The target is the HTH-type transcriptional repressor YvoA.

Target sequence: MAATDIIERVRTALAGSSADIPLYKRLKAALEQVILSNALHAGERLPGERILADALGLSRVTVRKSFALLQEDGLLSRRHGARTEIASKVEKTLSTLTSFSEDIRSRGMEPGCIWLSKLISRPSPTEMMALGIGGSEQILRMQRIRTADGKPIAIEIASVPQRYLPAPELVGNSLYEALEARGFLPQRAVQRMRTRAASREDSERLACPPAAPLLVTERRCFLAQGEVVEYCETRYRGDVYDFVFELQR

Starting nanobody sequence: EVQLVESGGGLVQPGRSLTLSCAASGFTVSKNPIGWYRQAPGKQRELVALIFAEYTLYADSVKGRFTISRDNAKNSIYLQMNSLRPEDTALYYCAKSKQGNYWDPDTPYLYWGQGTQVTVSS

Predicted complex (target, then binder):
């Protein structure tokens, strides 16, 4: 993104903020809005402090204080001398939503998986509706058992239109890494959660009692242009896995 | 260096039993996912059984007849095959993941043994 585009976005966001708030906080919020809007990616650079100060008519002290606050929040990093770059945290925003491996490691356990299948198939009616595709377009359907410390935790069924992921061997340990390598990293997701009783097949694969309660998520992942890149159903053992998230007003 | 050496195959009559062994070196069988695959003539390799910690998984075609187990002291994995059928005739392979706790049936991601032949015939 060009420096003049960044400056204009920041100027617009500043114009919309309350004059009752100290200027460095208003600038910090304006910069944060630009960073989080996906207008900038990790490793991209903001205009320097002097350039921003001159363009916005602000003191360098004000700009420096705003940058320091963003660095404390993990949104900026300073590398290569005076250069200030978008921190890798911004690039990982989508991965913080439901990365199974990251979640299991954060709980002090070792993630793993057992791939059951990776097949090119015609989509089911559910997959056609979820992915926004016709029945003649093929998908890569991938099934795996997710483990933590060798214990089965979940069954995952992911479907990706073949145009984004044309062959099973392109997928290693991480579907998102495979998609990223091809330029199709998901940018946003919508997820629904519900429950079901374990079927006989679920019970065998998860090593849980028949009819054990499962937490079921259905997720659709979107590219920046709004196309659905992945539909994923995951059935978690309800007795060993939970979802924790913080809510704010 | 990872090595897997299968043994125990042979010619048996239908309904009989065999025990296959897989001697492992270069890693600890107790801490790694290990599986048995088989390949019948003209067919692709298929997973037969997998053991990972206390978790076991079996192909539908062998459930109730085959049992995978391990002996940590001998660093070995076993496949007890009961009630053998002609369709169980295949070359049986022991396999270990190259990717730690990630089990991927794609051949490049597994270490393989040389295989041991099981033939079930009258």
């Amino acid at each position: 993104m060009a420096a003049t585009d960044i400056i204009e976005r920041v100027r617009t966001a500043l114009a919309g903020s309350s004059a009752d708030i100290p200027l460095y906080k208003r600038l910090k919020a304006a910069l944060e809005q630009v960073i989080l809007s996906n207008a900038l990616h990790a490793g991209e650079r903001l205009p320097g402090e002097r350039i921003l100060a001159d363009a916005l008519g602000l003191s360098r002290v004000t700009v420096r204080k705003s940058f320091a606050l963003l660095q404390e929040d993990g949104l900026l990093s300073r590398r290569h001398g005076a250069r200030t770059e978008i921190a890798s945290k911004v690039e990982k925003t989508l991965s913080t939503l439901t990365s199974f491996s990251e979640d299991i490691r954060s709980r002090g356990m070792e993630p793993g998986c057992i791939w059951l299948s990776k097949l090119i198939s015609r989509p089911s009616p559910t997959e056609m509706m979820a992915l926004g595709i016709g029945g003649s377009e093929q998908i890569l359907r991938m099934q795996r058992i997710r483990t933590a410390d060798g214990k089965p935790i979940a069954i995952e069924i992911a479907s990706v239109p073949q145009r984004y992921l044309p062959a099973p061997e392109l997928v290693g340990n991480s579907l998102y890494e495979a998609l990223e390598a091809r330029g199709f990293l998901p940018q946003r997701a919508v997820q629904r959660m519900r429950t079901r009783a374990a079927s006989r097949e679920d019970s065998e694969r998860l090593a849980c009692p028949p009819a054990a309660p499962l937490l079921v998520t259905e997720r659709r992942c979107f590219l920046a242009q709004g196309e659905v890149v992945e539909y994923c159903e995951t059935r978690y053992r309800g007795d060993v896995y939970d979802f924790v998230f913080e809510l704010q007003r | 260096e990872v090595q897997l050496v299968e043994s125990g195959g042979g010619l048996v009559q239908p309904g009989r039993s065999l025990t296959l062994s897989c001697a492992a070196s270069g890693f600890t069988v107790s801490k790694n996912p290990i599986g048995w695959y088989r390949q019948a003539p003209g067919k692709q390799r298929e997973l037969v059984a997998l053991i990972f910690a206390e978790y076991t998984l079996y192909a539908d075609s062998v459930k109730g007849r085959f049992t995978i187990s391990r002996d940590n002291a001998k660093n070995s994995i076993y496949l007890q095959m009961n009630s053998l059928r002609p369709e169980d005739t295949a070359l049986y392979y022991c396999a270990k993941s190259k990717q730690g706790n990630y089990w991927d049936p794609d051949t490049p991601y597994l270490y393989w043994g040389q295989g041991t032949q099981v033939t079930v015939s009258s």

All structures and outcomes described here are computed predictions, with no measured affinity behind them.

The first candidate puts glutamine in place of Asn101 and leucine in place of Asp104, both in the binder's CDR3, and is strongly disfavored by the calculation. Originally, Asn101 bonds backbone to backbone with target Cys113, while Asp104 rests on target Trp115 and forms a salt bridge with target Lys118. Leucine cannot make that bridge, but no reliable pose emerges to show which replacement matters. The starting design remains the template, the best design so far, on which each candidate is built.

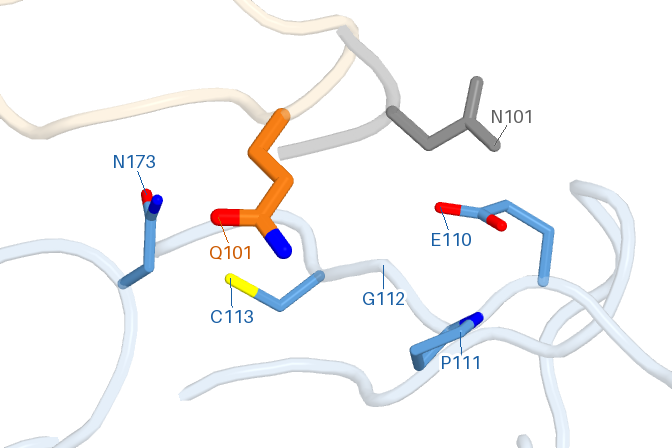
Glutamine (orange) in place of binder Asn101 (gray), with target residues including Gly112 and Cys113 in blue. Each close-up shows one of several predicted models, with close polar atoms joined by dashes; only those that persist from model to model count as bonds in the text.

Isoleucine in place of Leu50 in CDR2, with glutamine in place of Asp104, is predicted to be harmless but no improvement. Packing on target Ile114 fades. Glutamine exchanges the salt bridge for hydrogen bonds to the target's Trp115, Lys118 and Gly172 backbone, and binder Asp106 takes over the bridge to Lys118, which may compensate. The template stands.

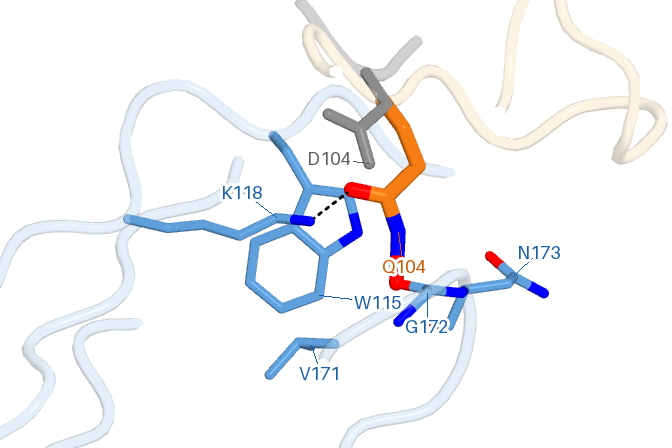
Glutamine in place of binder Asp104, near target Trp115, Lys118 and Gly172.

Methionine in place of Ile34 in CDR1, with glycine in place of Ser97 and proline in place of Gly100 in CDR3, gives a predicted gain. None of these positions steadily touches the target before or after, yet binder Tyr102 leaves target Gly112 and gains packing and hydrogen bonding with target Trp115. Glycine loosens a backbone and proline restricts it, so loop reshaping is plausible. All three replacements enter the template.

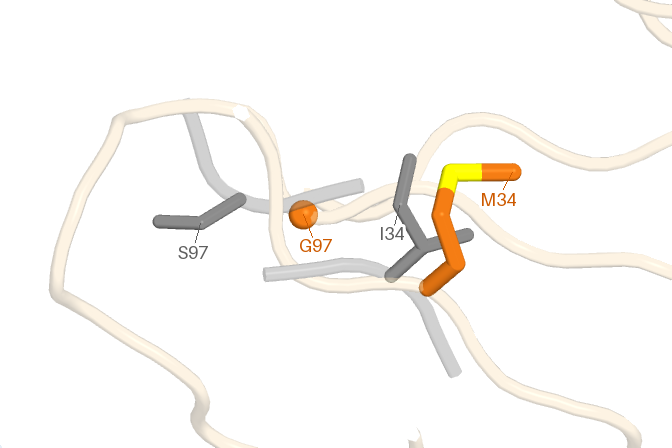
Methionine in place of binder Ile34 and glycine in place of Ser97, with no target residue close enough to draw.

The next candidate carries arginine in place of Phe52, glutamine in place of Tyr55, tryptophan in place of Leu57 and phenylalanine in place of Asp104. It underperforms badly in silico. In the template's CDR2, Phe52 lies against target Ile114 and Thr147, and Tyr55 nestles among target Ile114, Ile145, Pro152, Arg205 and Ala207. Polar replacements may suit this largely nonpolar patch poorly, though the candidate cannot be placed reliably.

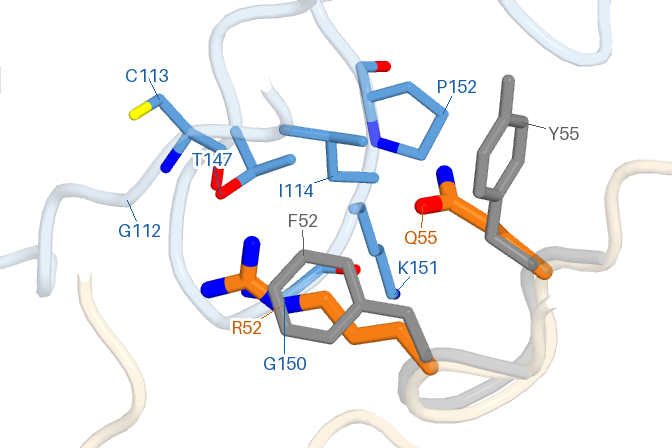
Binder replacements Gln55 and Arg52, overlaid on the template's pose near target Ile114, Thr147 and Pro152.

Tyrosine in place of Asn101, threonine in place of Tyr102 and glutamate in place of Pro105 are together expected to hurt greatly. The original residues follow the target strand bearing Cys113 and Trp115. With no dependable new pose, disruption of this strand pairing is only an inference.

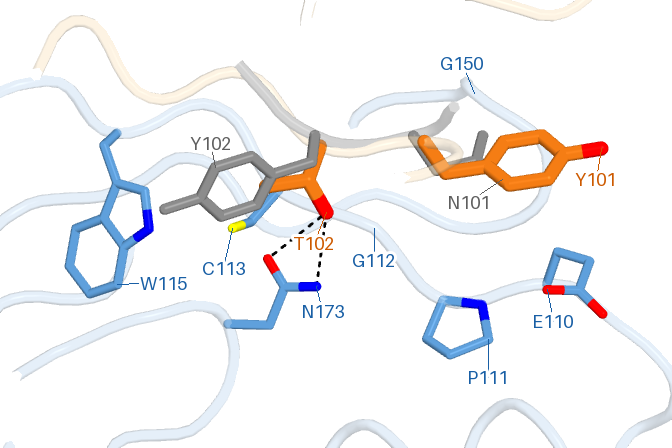
Binder replacements Tyr101 and Thr102, with target Cys113, Trp115 and Asn173.

With isoleucine in place of Pro33 and tyrosine in place of Phe52, the candidate outperforms the template in silico. Ile33 brings CDR1 into faint contact with target Ile114, while the ring at binder position 52 keeps target Thr147 and trades Ile114 for Gly150. The pair may cover this surface better, and both are carried forward.

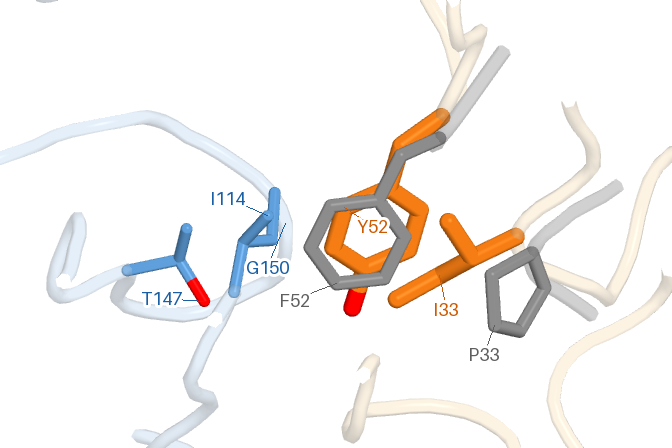
Binder replacements Tyr52 and Ile33, with target Ile114, Thr147 and Gly150.

Valine in place of Ala53, asparagine in place of Asp106 and serine in place of Pro108 are predicted to be neutral overall. Valine adds packing on target Gly150, binder position 106 grazes target Glu169 instead of Lys118, and position 108 stays out of steady contact. The template is unchanged.

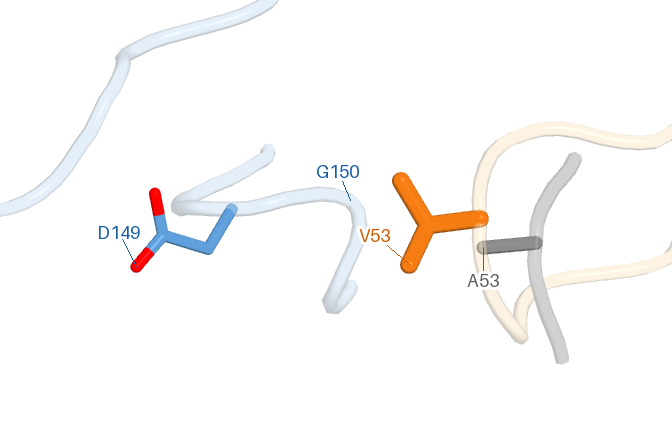
Valine in place of binder Ala53, beside target Asp149 and Gly150.

Aspartate in place of Tyr52, leucine in place of Tyr55 and arginine in place of Asn101 bring a large predicted loss. The discarded CDR2 rings supply broad packing, and Tyr55 also hydrogen-bonds to the backbone of target Arg205. Their removal may explain why no convincing complex is found, although arginine could also disturb the pairing with target Cys113.

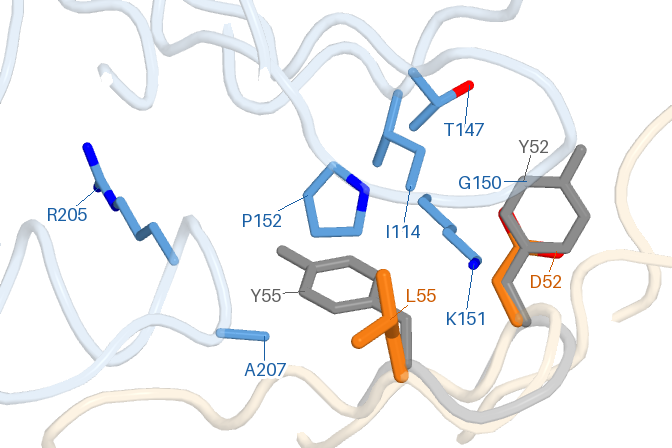
Binder replacements Leu55 and Asp52, overlaid on the template's pose near target Thr147, Pro152 and Arg205.

Another candidate combines valine in place of Tyr52, tryptophan in place of Tyr102, tyrosine in place of Pro105 and phenylalanine in place of Tyr109, and is predicted to be very harmful. Template Tyr102 fits among target Cys113, Trp115, Gly172 and Asn173, with binder Pro105 also against Trp115. Larger rings might crowd this site, but the pose is too uncertain to tell.

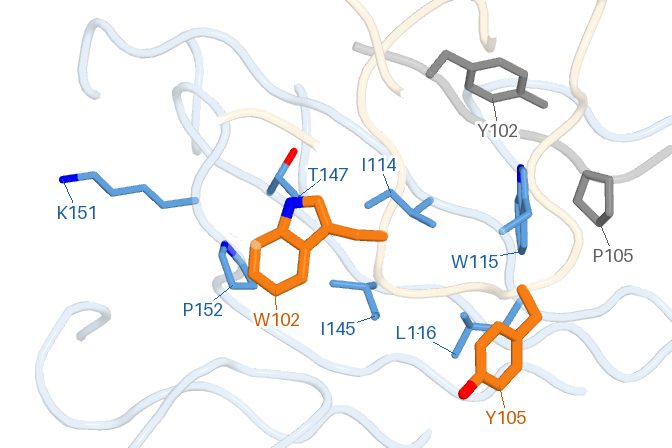
Binder replacements Trp102 and Tyr105, overlaid on the template's pose with target Ile114, Trp115 and Leu116.

Valine in place of Ile33, phenylalanine in place of both Tyr52 and Tyr102, and proline in place of Tyr109 are heavily disfavored by the calculation. Phe102 keeps the tyrosine's packing but loses its hydrogen bonds to target Trp115 and the Gly172 backbone, suggesting that the hydroxyl matters. It is not tested alone, however: binder positions 33 and 109 lose their light contacts, and binder Tyr55 slips off target Ala207.

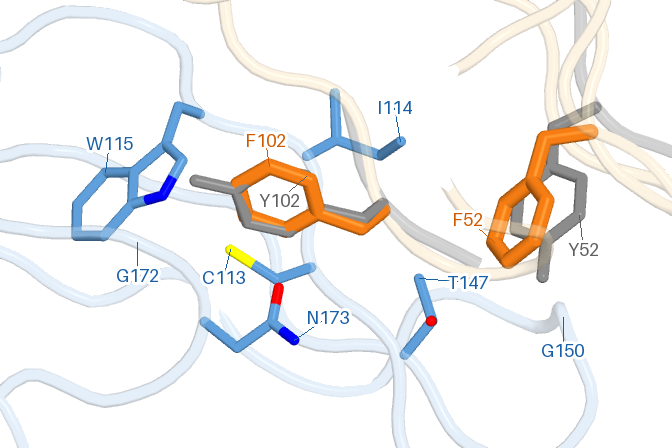
Binder replacements Phe102 and Phe52, with target Ile114, Trp115, Thr147 and Gly172.

Proline in place of Ile33, phenylalanine in place of Tyr52, glycine in place of Ala53 and aspartate in place of Pro108 are expected to hurt. Proline gives up the light touch on target Ile114, although Phe52 packs broadly across target Cys113, Ile114, Thr147 and Gly150. The contacts do not clearly explain the loss, but it is consistent with undoing a previously favored pair.

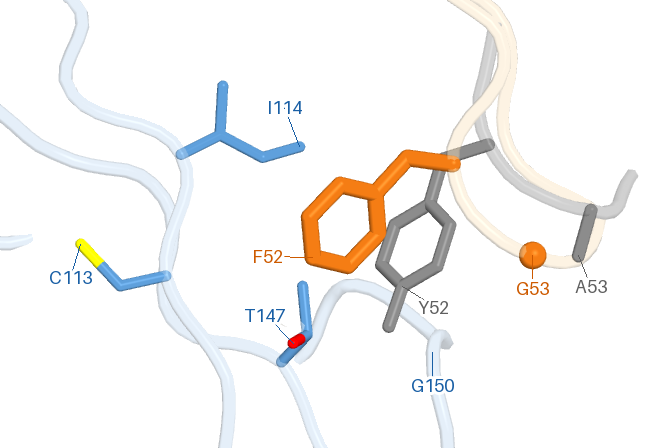
Binder replacements Phe52 and Gly53, with target Ile114, Thr147 and Gly150.

A candidate with alanine in place of Asn32, glycine in place of Asn101 and leucine in place of Tyr109 underperforms in silico. Glycine preserves the backbone bond to target Cys113, leucine loses only a marginal contact with target Gly172, and binder position 32 remains off the interface. These contacts explain little; added flexibility at position 101 is one possible cost.

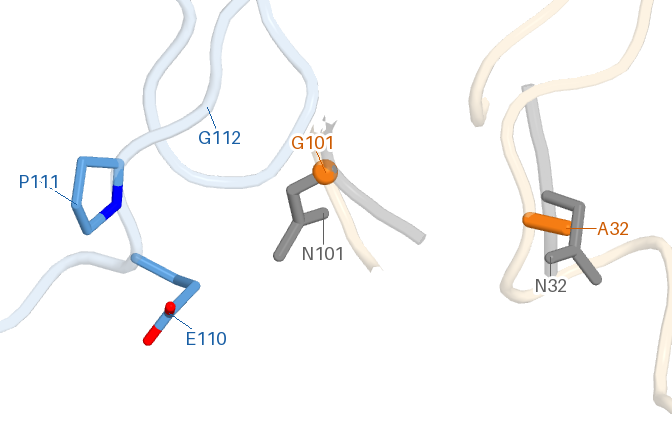
Binder replacements Gly101 and Ala32, with target Glu110, Pro111 and Gly112.

Alanine in place of Asn32, valine in place of Ala53, asparagine in place of Asp106 and glutamate in place of Tyr109 are jointly predicted to be helpful. Asn106 settles against target Lys118, which aspartate only brushes, and Val53 just reaches target Gly150. Binder Tyr102 gains a hydrogen bond to the backbone of target Asn173, while binder Ala32 and Glu109 make no lasting contact. A better-seated CDR3 may be responsible, and all four replacements join the template.

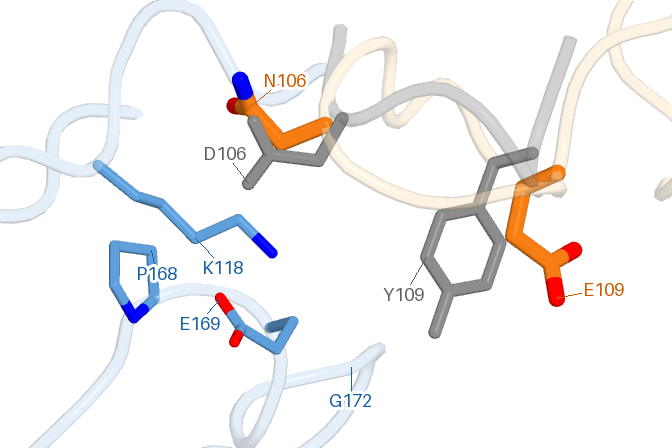
Binder replacements Asn106 and Glu109, with target Lys118, Glu169 and Gly172.

Lysine in place of Val53, serine in place of Gly97 and glutamate in place of Thr107 produce a predicted loss. Lysine only skims target Asp149 and Gly150, and glutamate loses threonine's packing on target Glu169, perhaps through charge repulsion. Serine makes no steady contact but might alter the loop's shape. Binder Tyr52 also leaves target Thr147, and binder Tyr102 loses its bond to target Gly172.

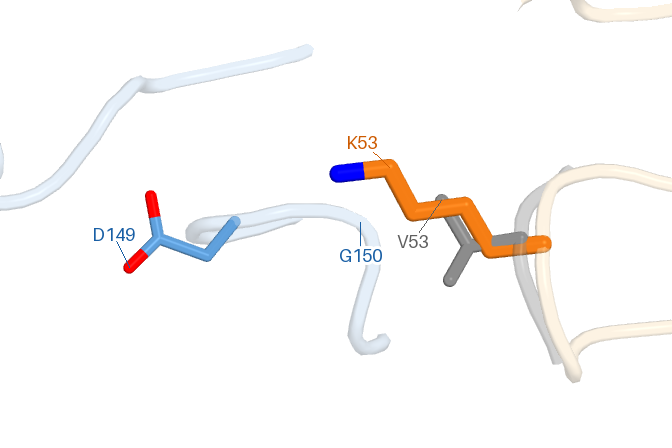
Lysine in place of binder Val53, beside target Asp149 and Gly150.

Leucine in place of Tyr102, with alanine in place of Pro105, is expected to hurt severely. Leucine still touches target Cys113 and Asn173 but forfeits the tyrosine's hydrogen bonds and its packing on target Trp115 and Gly172. Since alanine gains a backbone bond to Trp115, the missing tyrosine is the likelier cause.

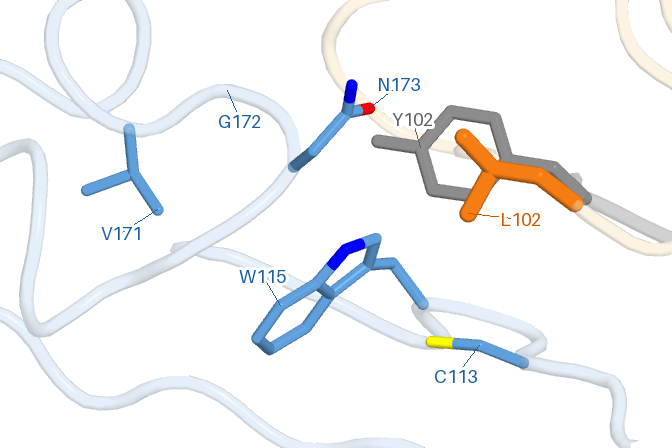
Leucine in place of binder Tyr102, with target Cys113, Trp115, Gly172 and Asn173.

The best design overall carries Ala32, Ile33, Met34, Tyr52, Val53, Gly97, Pro100, Asn106 and Glu109. It far outperforms the starting nanobody in silico, and its interface is modelled with confidence.

Final sequence: EVQLVESGGGLVQPGRSLTLSCAASGFTVSKAIMGWYRQAPGKQRELVALIYVEYTLYADSVKGRFTISRDNAKNSIYLQMNSLRPEDTALYYCAKGKQPNYWDPNTPELYWGQGTQVTVSS

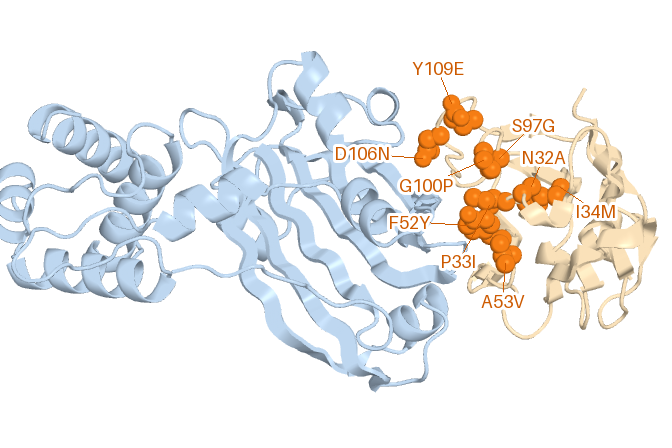
The final complex, with the target pale blue, the binder pale orange and side chains differing from the start as orange spheres.

Against YvoA, the predictions favor a CDR3 whose Asn101 and Trp103 pair through their backbones with the target strand from Cys113 to Trp115. They favor tyrosine at binder position 102, where it both packs and hydrogen-bonds among target Trp115, Gly172 and Asn173. Acidic or neutral polar side chains at binder positions 104 and 106 suit target Lys118, and uncharged Thr107 suits target Glu169. In CDR2, the preference is for tyrosines, at 52 against target Thr147 and Gly150 and at 55 among target Ile114, Pro152, Arg205 and Ala207. Binder Leu50 adds nonpolar packing on Ile114, and framework Lys63 forms a salt bridge with target Glu204.

The calculations argue against replacing binder Tyr55, Asn101 or Tyr102, or putting a hydrophobic residue at 104, although each such change comes alongside others. Residues outside the interface also deserve attention, since the favored combination of binder Met34, Gly97 and Pro100 appears to work by positioning the residues that make contact.